How does a binder grip a surface that mixes greasy side chains, charged groups and exposed backbone? It has to cover the nonpolar parts while giving any polar group it buries a partner in place of water. The target here is a FeoA-like domain-containing protein from a Veillonellaceae bacterium, and the binder is a nanobody, numbered sequentially rather than by an antibody scheme.

Target: MEYGAIRGDILSDKLLVTALRPGDKAKVFALNVLNKQHLHKLAVFGILPGTEVEVLQVKPVYVLRIGHTDLALDQEIAQSITFIR

Starting nanobody: QVQLVESGGGLVQPGGSLRLSCAASGITFSIYDVGWYRQAPGKQRELVARSSSSGSTNYADSVKGRFTISRDNDKSTVYLQMNSLKPEDTAVYYCNIRPGKGIGPSRSESWGQGTQVTVSS

Backbone model:
Amino acid sequence: MEYGAIRGDILSDKLLVTALRPGDKAKVFALNVLNKQHLHKLAVFGILPGTEVEVLQVKPVYVLRIGHTDLALDQEIAQSITFIR
Amino acid sequence: QVQLVESGGGLVQPGGSLRLSCAASGITFSIYDVGWYRQAPGKQRELVARSSSSGSTNYADSVKGRFTISRDNDKSTVYLQMNSLKPEDTAVYYCNIRPGKGIGPSRSESWGQGTQVTVSS
């Protein structure tokens, strides 16, 4: 049994939004948003750990598709989310 | 970067028609609210017409029945058909876009440079 291989694979899966390009799909891993109002709005739109999103746009704002809903996020909010592919 | 290119302005007689176009690039056009504003000399900029990303439209009372906003998401373009033009419609017309749904202070607007519409008797 090799512990290092398991941890290496887990660590390599986490992504910041800056690693994603238009057309990429990823699952939300964690929300590190400091503003509770923004965190509540993300939850209302279904952006939660485990949710699959598609990136539609990265400039001038991020646009994410969640199911049938498209949502614009400023870069600060989008960069507070980590993803897994 | 967001770029907005307006066209279709000009000089027209009262009762005439013009069609304004605004082509956008660098965005996912379909999720944006898009619209036309105008500003006459000495007046504040005012909404003329707006097309939401959800498909609804809104018009200033002074242009209802005469102006029609439309959009073509495939061409990333918004139009303003202006019929039965009056001298009081004389203004610089501006294209405006902003995200239709969003979180955070970056619900930023972008404006075109404006196109002159002059209705002279």
């Amino acid at each position: 049994m090799e512990y290092g291989a398991i941890r290496g694979d887990i660590l390599s899966d986490k992504l910041l939004v800056t690693a994603l390009r238009p057309g990429d799909k990823a699952k939300v891993f964690a929300l590190n948003v400091l503003n509770k109002q923004h965190l509540h709005k993300l939850a209302v739109f279904g952006i939660l750990p485990g949710t699959e999103v598609e990136v539609l746009q990265v400039k001038p704002v991020y646009v994410l598709r969640i199911g049938h809903t498209d949502l614009a996020l400023d870069q600060e909010i989008a960069q507070s989310i980590t993803f897994i592919r | 970067q967001v770029q907005l290119v307006e066209s279709g302005g000009g000089l027209v007689q009262p009762g005439g028609s013009l069609r304004l176009s605004c082509a956008a690039s660098g965005i996912t056009f379909s999720i944006y609210d898009v619209g036309w504003y105008r500003q006459a000399p000495g007046k504040q900029r005012e909404l003329v017409a707006r097309s939401s990303s959800s498909g609804s439209t809104n018009y200033a009372d002074s242009v209802k029945g005469r102006f029609t906003i439309s959009r073509d998401n495939d061409k990333s373009t918004v139009y303003l058909q202006m019929n039965s033009l009056k001298p009081e419609d004389t203004a610089v017309y501006y294209c405006n876009i902003r995200p239709g749904k969003g979180i955070g202070p970056s619900r930023s607007e972008s404006w075109g440079q404006g196109t002159q519409v002059t209705v002279s008797s």

All structures and outcomes here are computed, so real binding may differ.

Initially, the nanobody's CDR1 loop lies against target Q57, V63 and D70. Its CDR3 loop pairs with the backbone of target A72 and D74 and sets I103 among nearby helix and strand side chains. Each variant carries replacements in the nanobody and is compared with the parent, the best design so far.

Q: What does T28S/S106H do, in CDR1 and CDR3?

A: Predicted affinity decreases sharply. In the parent, T28 packs against target Q57 and hydrogen-bonds to it through side chain and backbone, while S106 only grazes target V61 and D74. The variant cannot be placed reliably, so neither replacement can be singled out.

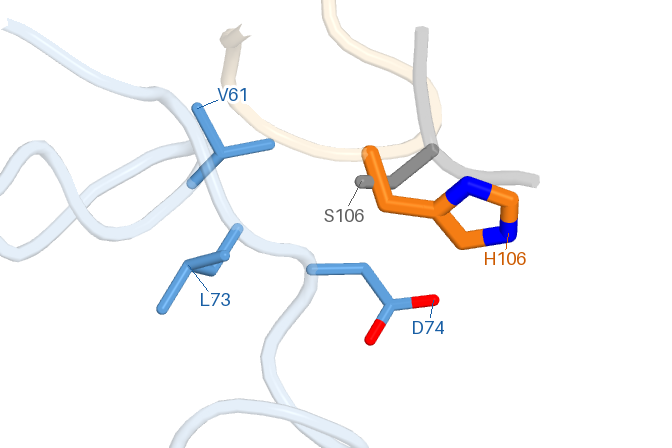
S106H laid onto the parent's pose near target V61, L73 and D74, with the old side chain gray, the new one orange and target residues blue. Only one of the repeated predictions is pictured each time, with dashes for its possible hydrogen bonds; only those that persist from model to model count as bonds in the text.

Q: What about G102L/I103L, side by side in CDR3?

A: The pair is predicted to be neutral and is not kept. L102 adds packing against target V61, A72, L73 and D74. L103 preserves the backbone hydrogen bonds but loses isoleucine's contact with target F45 and L71, so gain and loss may cancel.

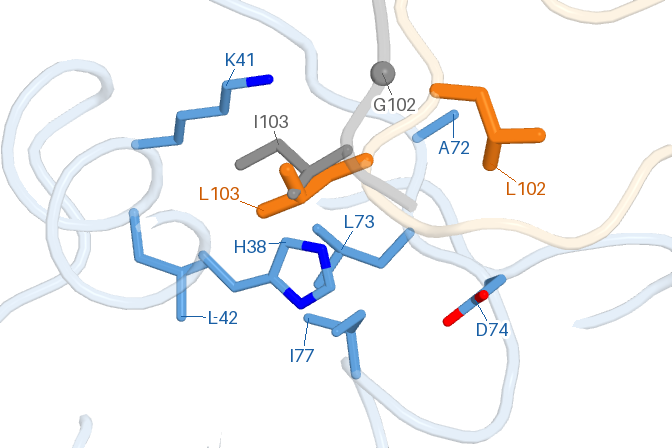
G102L/I103L with target H38, K41, L42, A72, L73, D74 and I77.

Q: How does G102Y/P105G fare?

A: It is more likely to bind, by the model, and becomes the parent. Y102 rests on target A72 and D74, where glycine offered almost nothing. G105, which has the backbone NH that proline lacks, hydrogen-bonds to target D74, and the backbone of binder G104 bonds to target H38. Either replacement, or both, could be responsible.

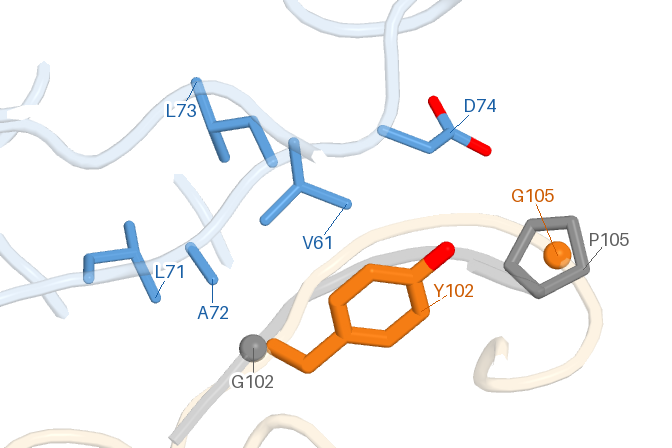
G102Y/P105G with target V61, L71, A72, L73 and D74.

Q: What follows from I31V in CDR1?

A: Predicted affinity increases, and V31 is carried forward. Valine covers target V63 and D70 just as isoleucine does, while binder K101 loses contact with target F45. The contacts do not explain the gain, though a shorter side chain may fit more comfortably.

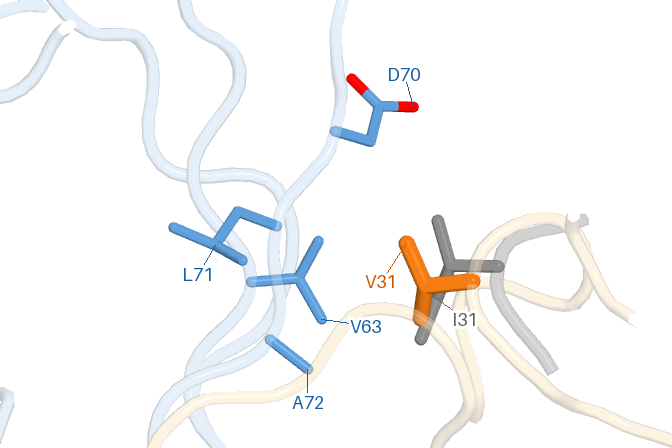
I31V with target V63, D70, L71 and A72.

Q: What happens with T28N?

A: It is predicted to be deleterious, so T28 stays. Asparagine retains the backbone bond to target Q57 and the packing on V63, but loses threonine's side-chain bond to Q57. A new hydrogen bond from binder S30 to target D70 apparently does not compensate.

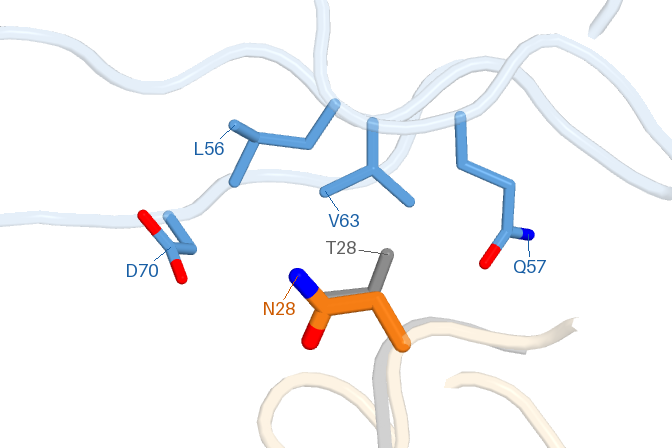
T28N with target L56, Q57, V63 and D70.

Q: And S30N, in the same loop?

A: The replacement is predicted to be beneficial and joins the parent. Serine hardly reaches target D70, whereas the longer asparagine hydrogen-bonds to it. A neutral amide donor is a natural partner for a carboxylate, which probably accounts for the gain.

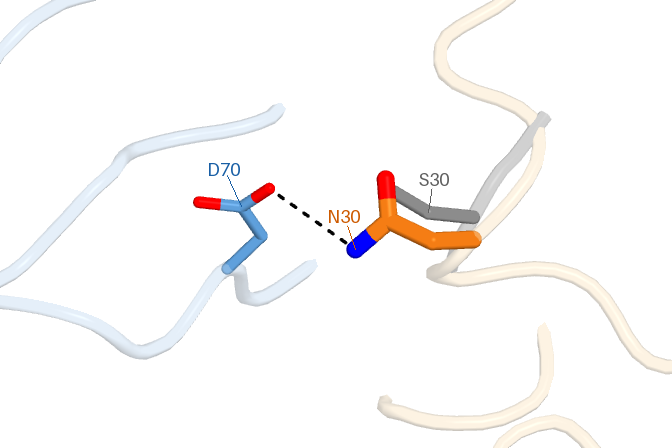
S30N with target D70.

Q: What does Y102P do to CDR3?

A: This variant is much less likely to bind, by the model. Proline still touches target A72 but gives up tyrosine's packing on D74, and the backbone bond between binder K101 and target A72 disappears. Its constrained ring may bend the loop away from the target strand.

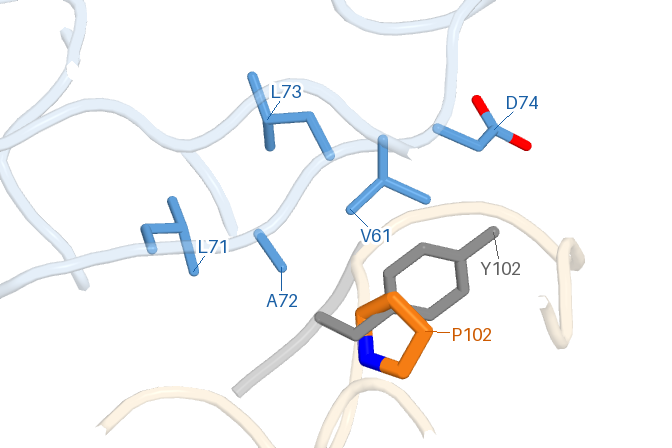
Y102P with target V61, L71, A72, L73 and D74.

Q: How does T28I compare?

A: Predicted affinity is essentially unchanged, and the parent keeps T28. Isoleucine cannot make the side-chain bond to target Q57, but retains the backbone bond and packs against target L56, Q57 and V63. Broader nonpolar contact seems to make up for the missing hydroxyl.

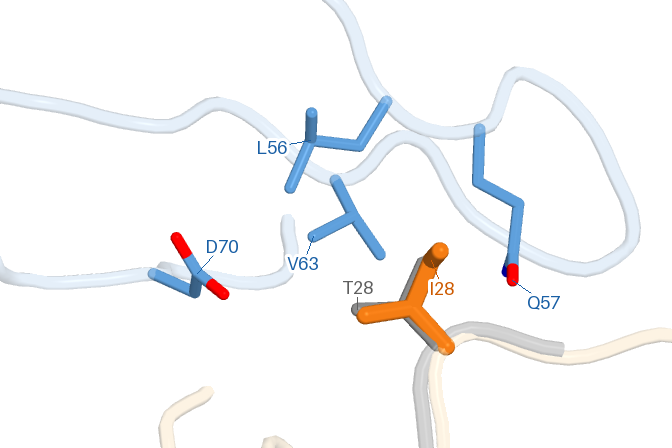
T28I with target L56, Q57, V63 and D70.

Q: What is the effect of V31M?

A: It is predicted to be strongly deleterious. Methionine reaches beyond target V63 and D70 to A72, and binder K101 regains target F45. However, binder T28 leaves target V63, binder P99 leaves target V61, and binder N30 loses its bond to target D70. The long side chain probably displaces its neighbours, consistent with valine outperforming isoleucine.

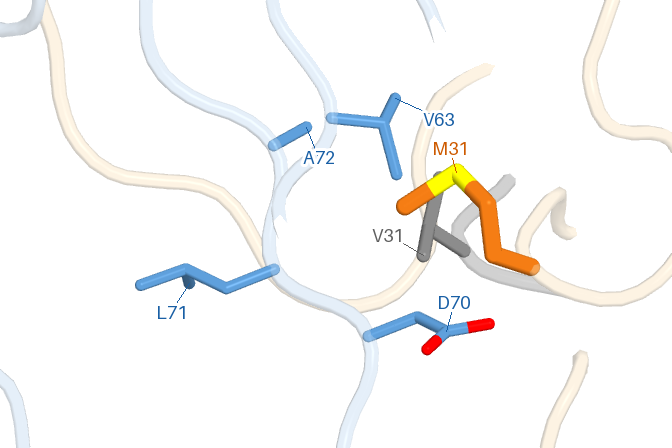
V31M with target V63, D70, L71 and A72.

Q: What about I103F?

A: Predicted affinity decreases steeply. Phenylalanine keeps the backbone bonds to target A72 and D74 and still meets H38, K41, L42, L73 and I77, but loses L71. So small a contact change hardly explains the drop; a broad, rigid ring may fit this pocket less well than an aliphatic side chain.

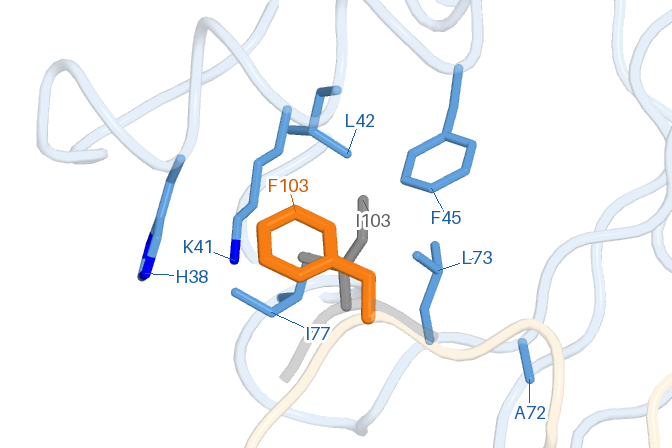
I103F with target H38, K41, L42, F45, A72, L73 and I77.

Q: How does K101T turn out?

A: By the model it is more likely to bind, and it becomes the new parent. Lysine's contact here is a backbone bond to target A72. Threonine preserves that and adds packing on target F45 and L71. A short, branched, uncharged side chain plausibly suits both this greasy patch and strand-like pairing.

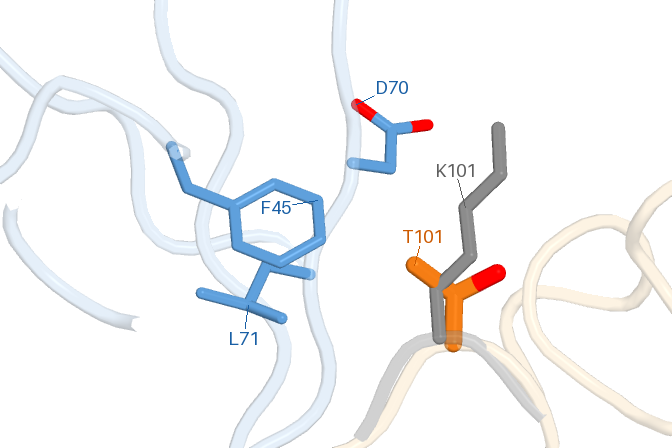
K101T with target F45, D70 and L71.

Q: What does Y102N change?

A: Predicted affinity decreases greatly. Tyrosine now lies across target A72, L73 and D74. Asparagine packs only on A72, although it hydrogen-bonds to both backbone and side chain of D74, and binder S106 also bonds to that aspartate. These bonds, which must compete with water, seem a poor exchange for the ring's coverage.

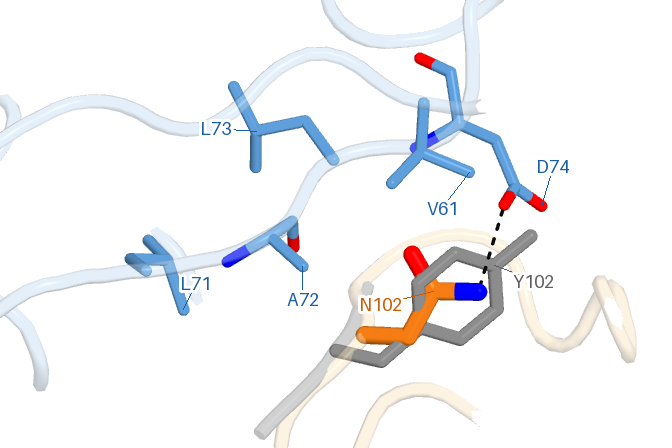
Y102N with target V61, L71, A72, L73 and D74.

Q: And Y102T?

A: The model predicts a strongly deleterious effect. Threonine touches target A72 and, along with binder S106, bonds to target D74, but no longer covers L73. Binder T101 also loses target F45 and L71, and framework V2 loses target P60, suggesting that tyrosine helps seat the wider interface.

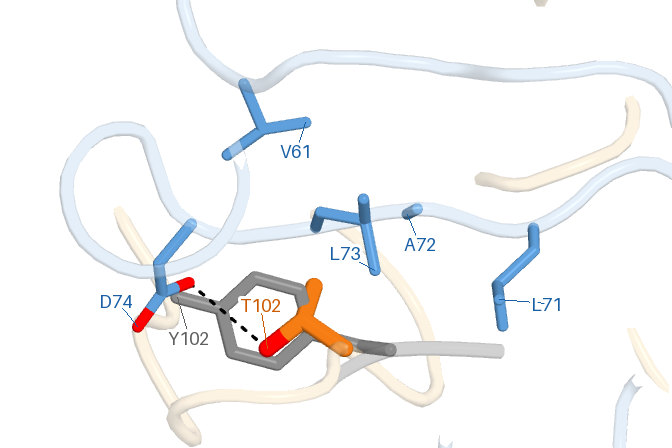
Y102T with target V61, L71, A72, L73 and D74.

Q: What about Y102W?

A: It is far less likely to bind, by the model, so Y102 remains. Tryptophan keeps tyrosine's packing partners and adds target V61, so the contacts leave the result unexplained. Given the smaller replacements, the position may need a particular size and shape rather than simply more surface.

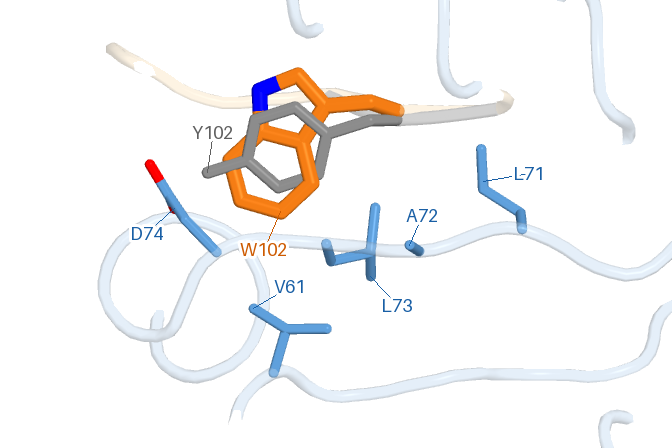
Y102W with target V61, L71, A72, L73 and D74.

Q: What does I27T/G105D do across the two loops?

A: The pair is predicted to be highly deleterious. T27 hydrogen-bonds to target Q57, which isoleucine only brushes. D105 keeps the backbone bond to target D74 and adds a bond to H38, but brings its negative charge close to target E76. Repulsion is a plausible cause, though the replacements are not tested separately.

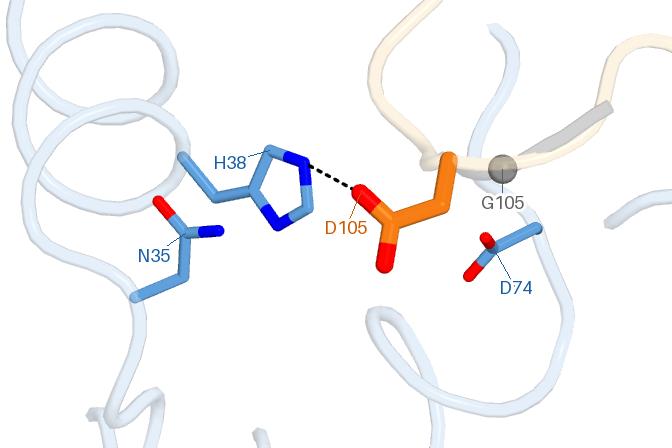
G105D with target N35, H38 and D74.

Q: How does T28L fare?

A: Predicted affinity decreases by a wide margin. Leucine touches target L56 and keeps the backbone bond to Q57, but loses the side-chain bond and V63. Binder N30, T101 and Y102 lose target D70, L71 and L73, respectively, despite new contacts from binder I27 and G104. Since threonine and isoleucine outperform asparagine and leucine, branching at the beta carbon may be what this position needs.

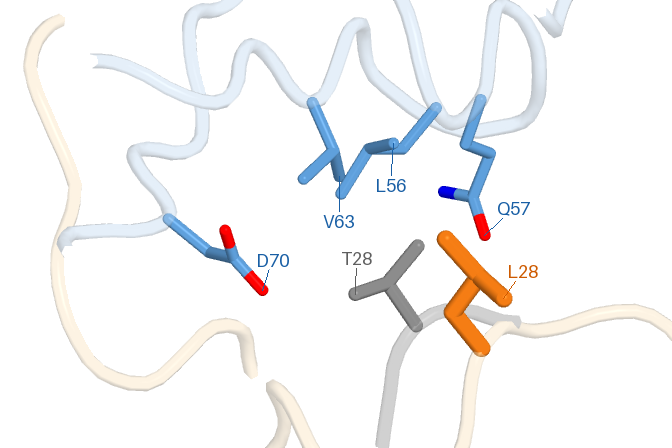
T28L with target L56, Q57, V63 and D70.

Q: What happens with N30D/Y32R in CDR1?

A: The variant is much less likely to bind, by the model, and no dependable pose emerges. In the parent, N30 bonds to target D70 and Y32 to target Q57. Aspartate would face a like charge, and arginine would remove the phenol, but their separate effects are unknown.

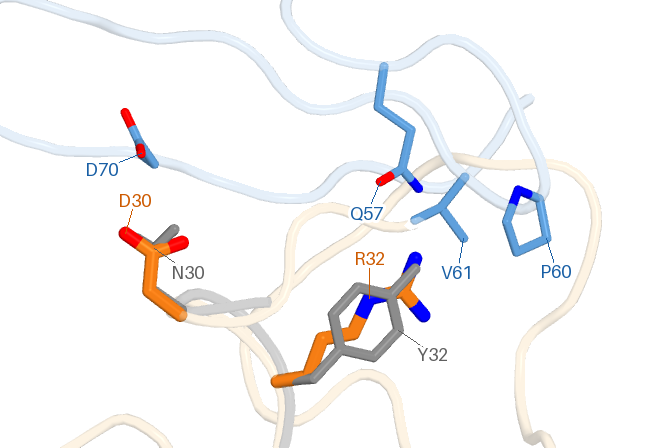
N30D/Y32R laid onto the parent's pose near target Q57, P60, V61 and D70.

The best design overall carries S30N/I31V/K101T/G102Y/P105G. It has a confidently modelled interface and much higher predicted affinity than the start.

Final nanobody: QVQLVESGGGLVQPGGSLRLSCAASGITFNVYDVGWYRQAPGKQRELVARSSSSGSTNYADSVKGRFTISRDNDKSTVYLQMNSLKPEDTAVYYCNIRPGTYIGGSRSESWGQGTQVTVSS

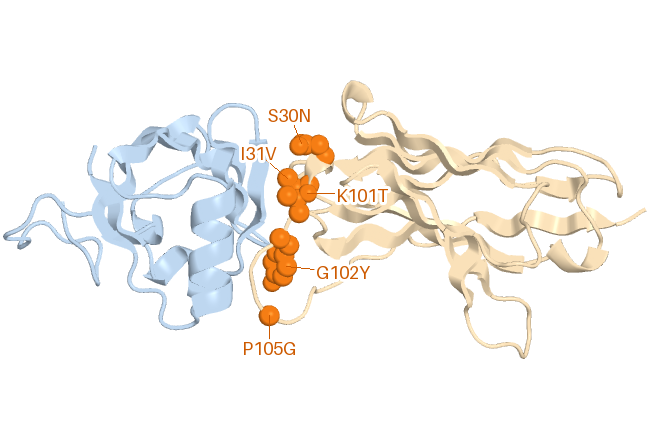
The final complex, with the target pale blue, the binder pale orange and side chains that differ from the start as orange spheres.

For this target, the predictions favor a CDR3 that pairs with the backbone of target A72 and D74 and places aliphatic I103 in the pocket lined by target H38, K41, L42, F45, L71, L73 and I77. Around it, they favor compact T101 against target F45 and L71, Y102 over target A72 to D74, and glycine at 105, whose benefit is seen only together with Y102. In CDR1 they favor a beta-branched residue at 28 beside target Q57, a neutral donor at 30 for target D70 and a small branched side chain at 31 on target V63, with Y32 still bonded to target Q57.

The predictions disfavor methionine at binder position 31, asparagine or leucine at 28, phenylalanine at 103, and proline, small polar residues or tryptophan at 102. Less certainly, they argue against acidic side chains near target D70 or E76. Added contacts alone are a poor guide to predicted affinity, especially when neighbouring residues lose theirs.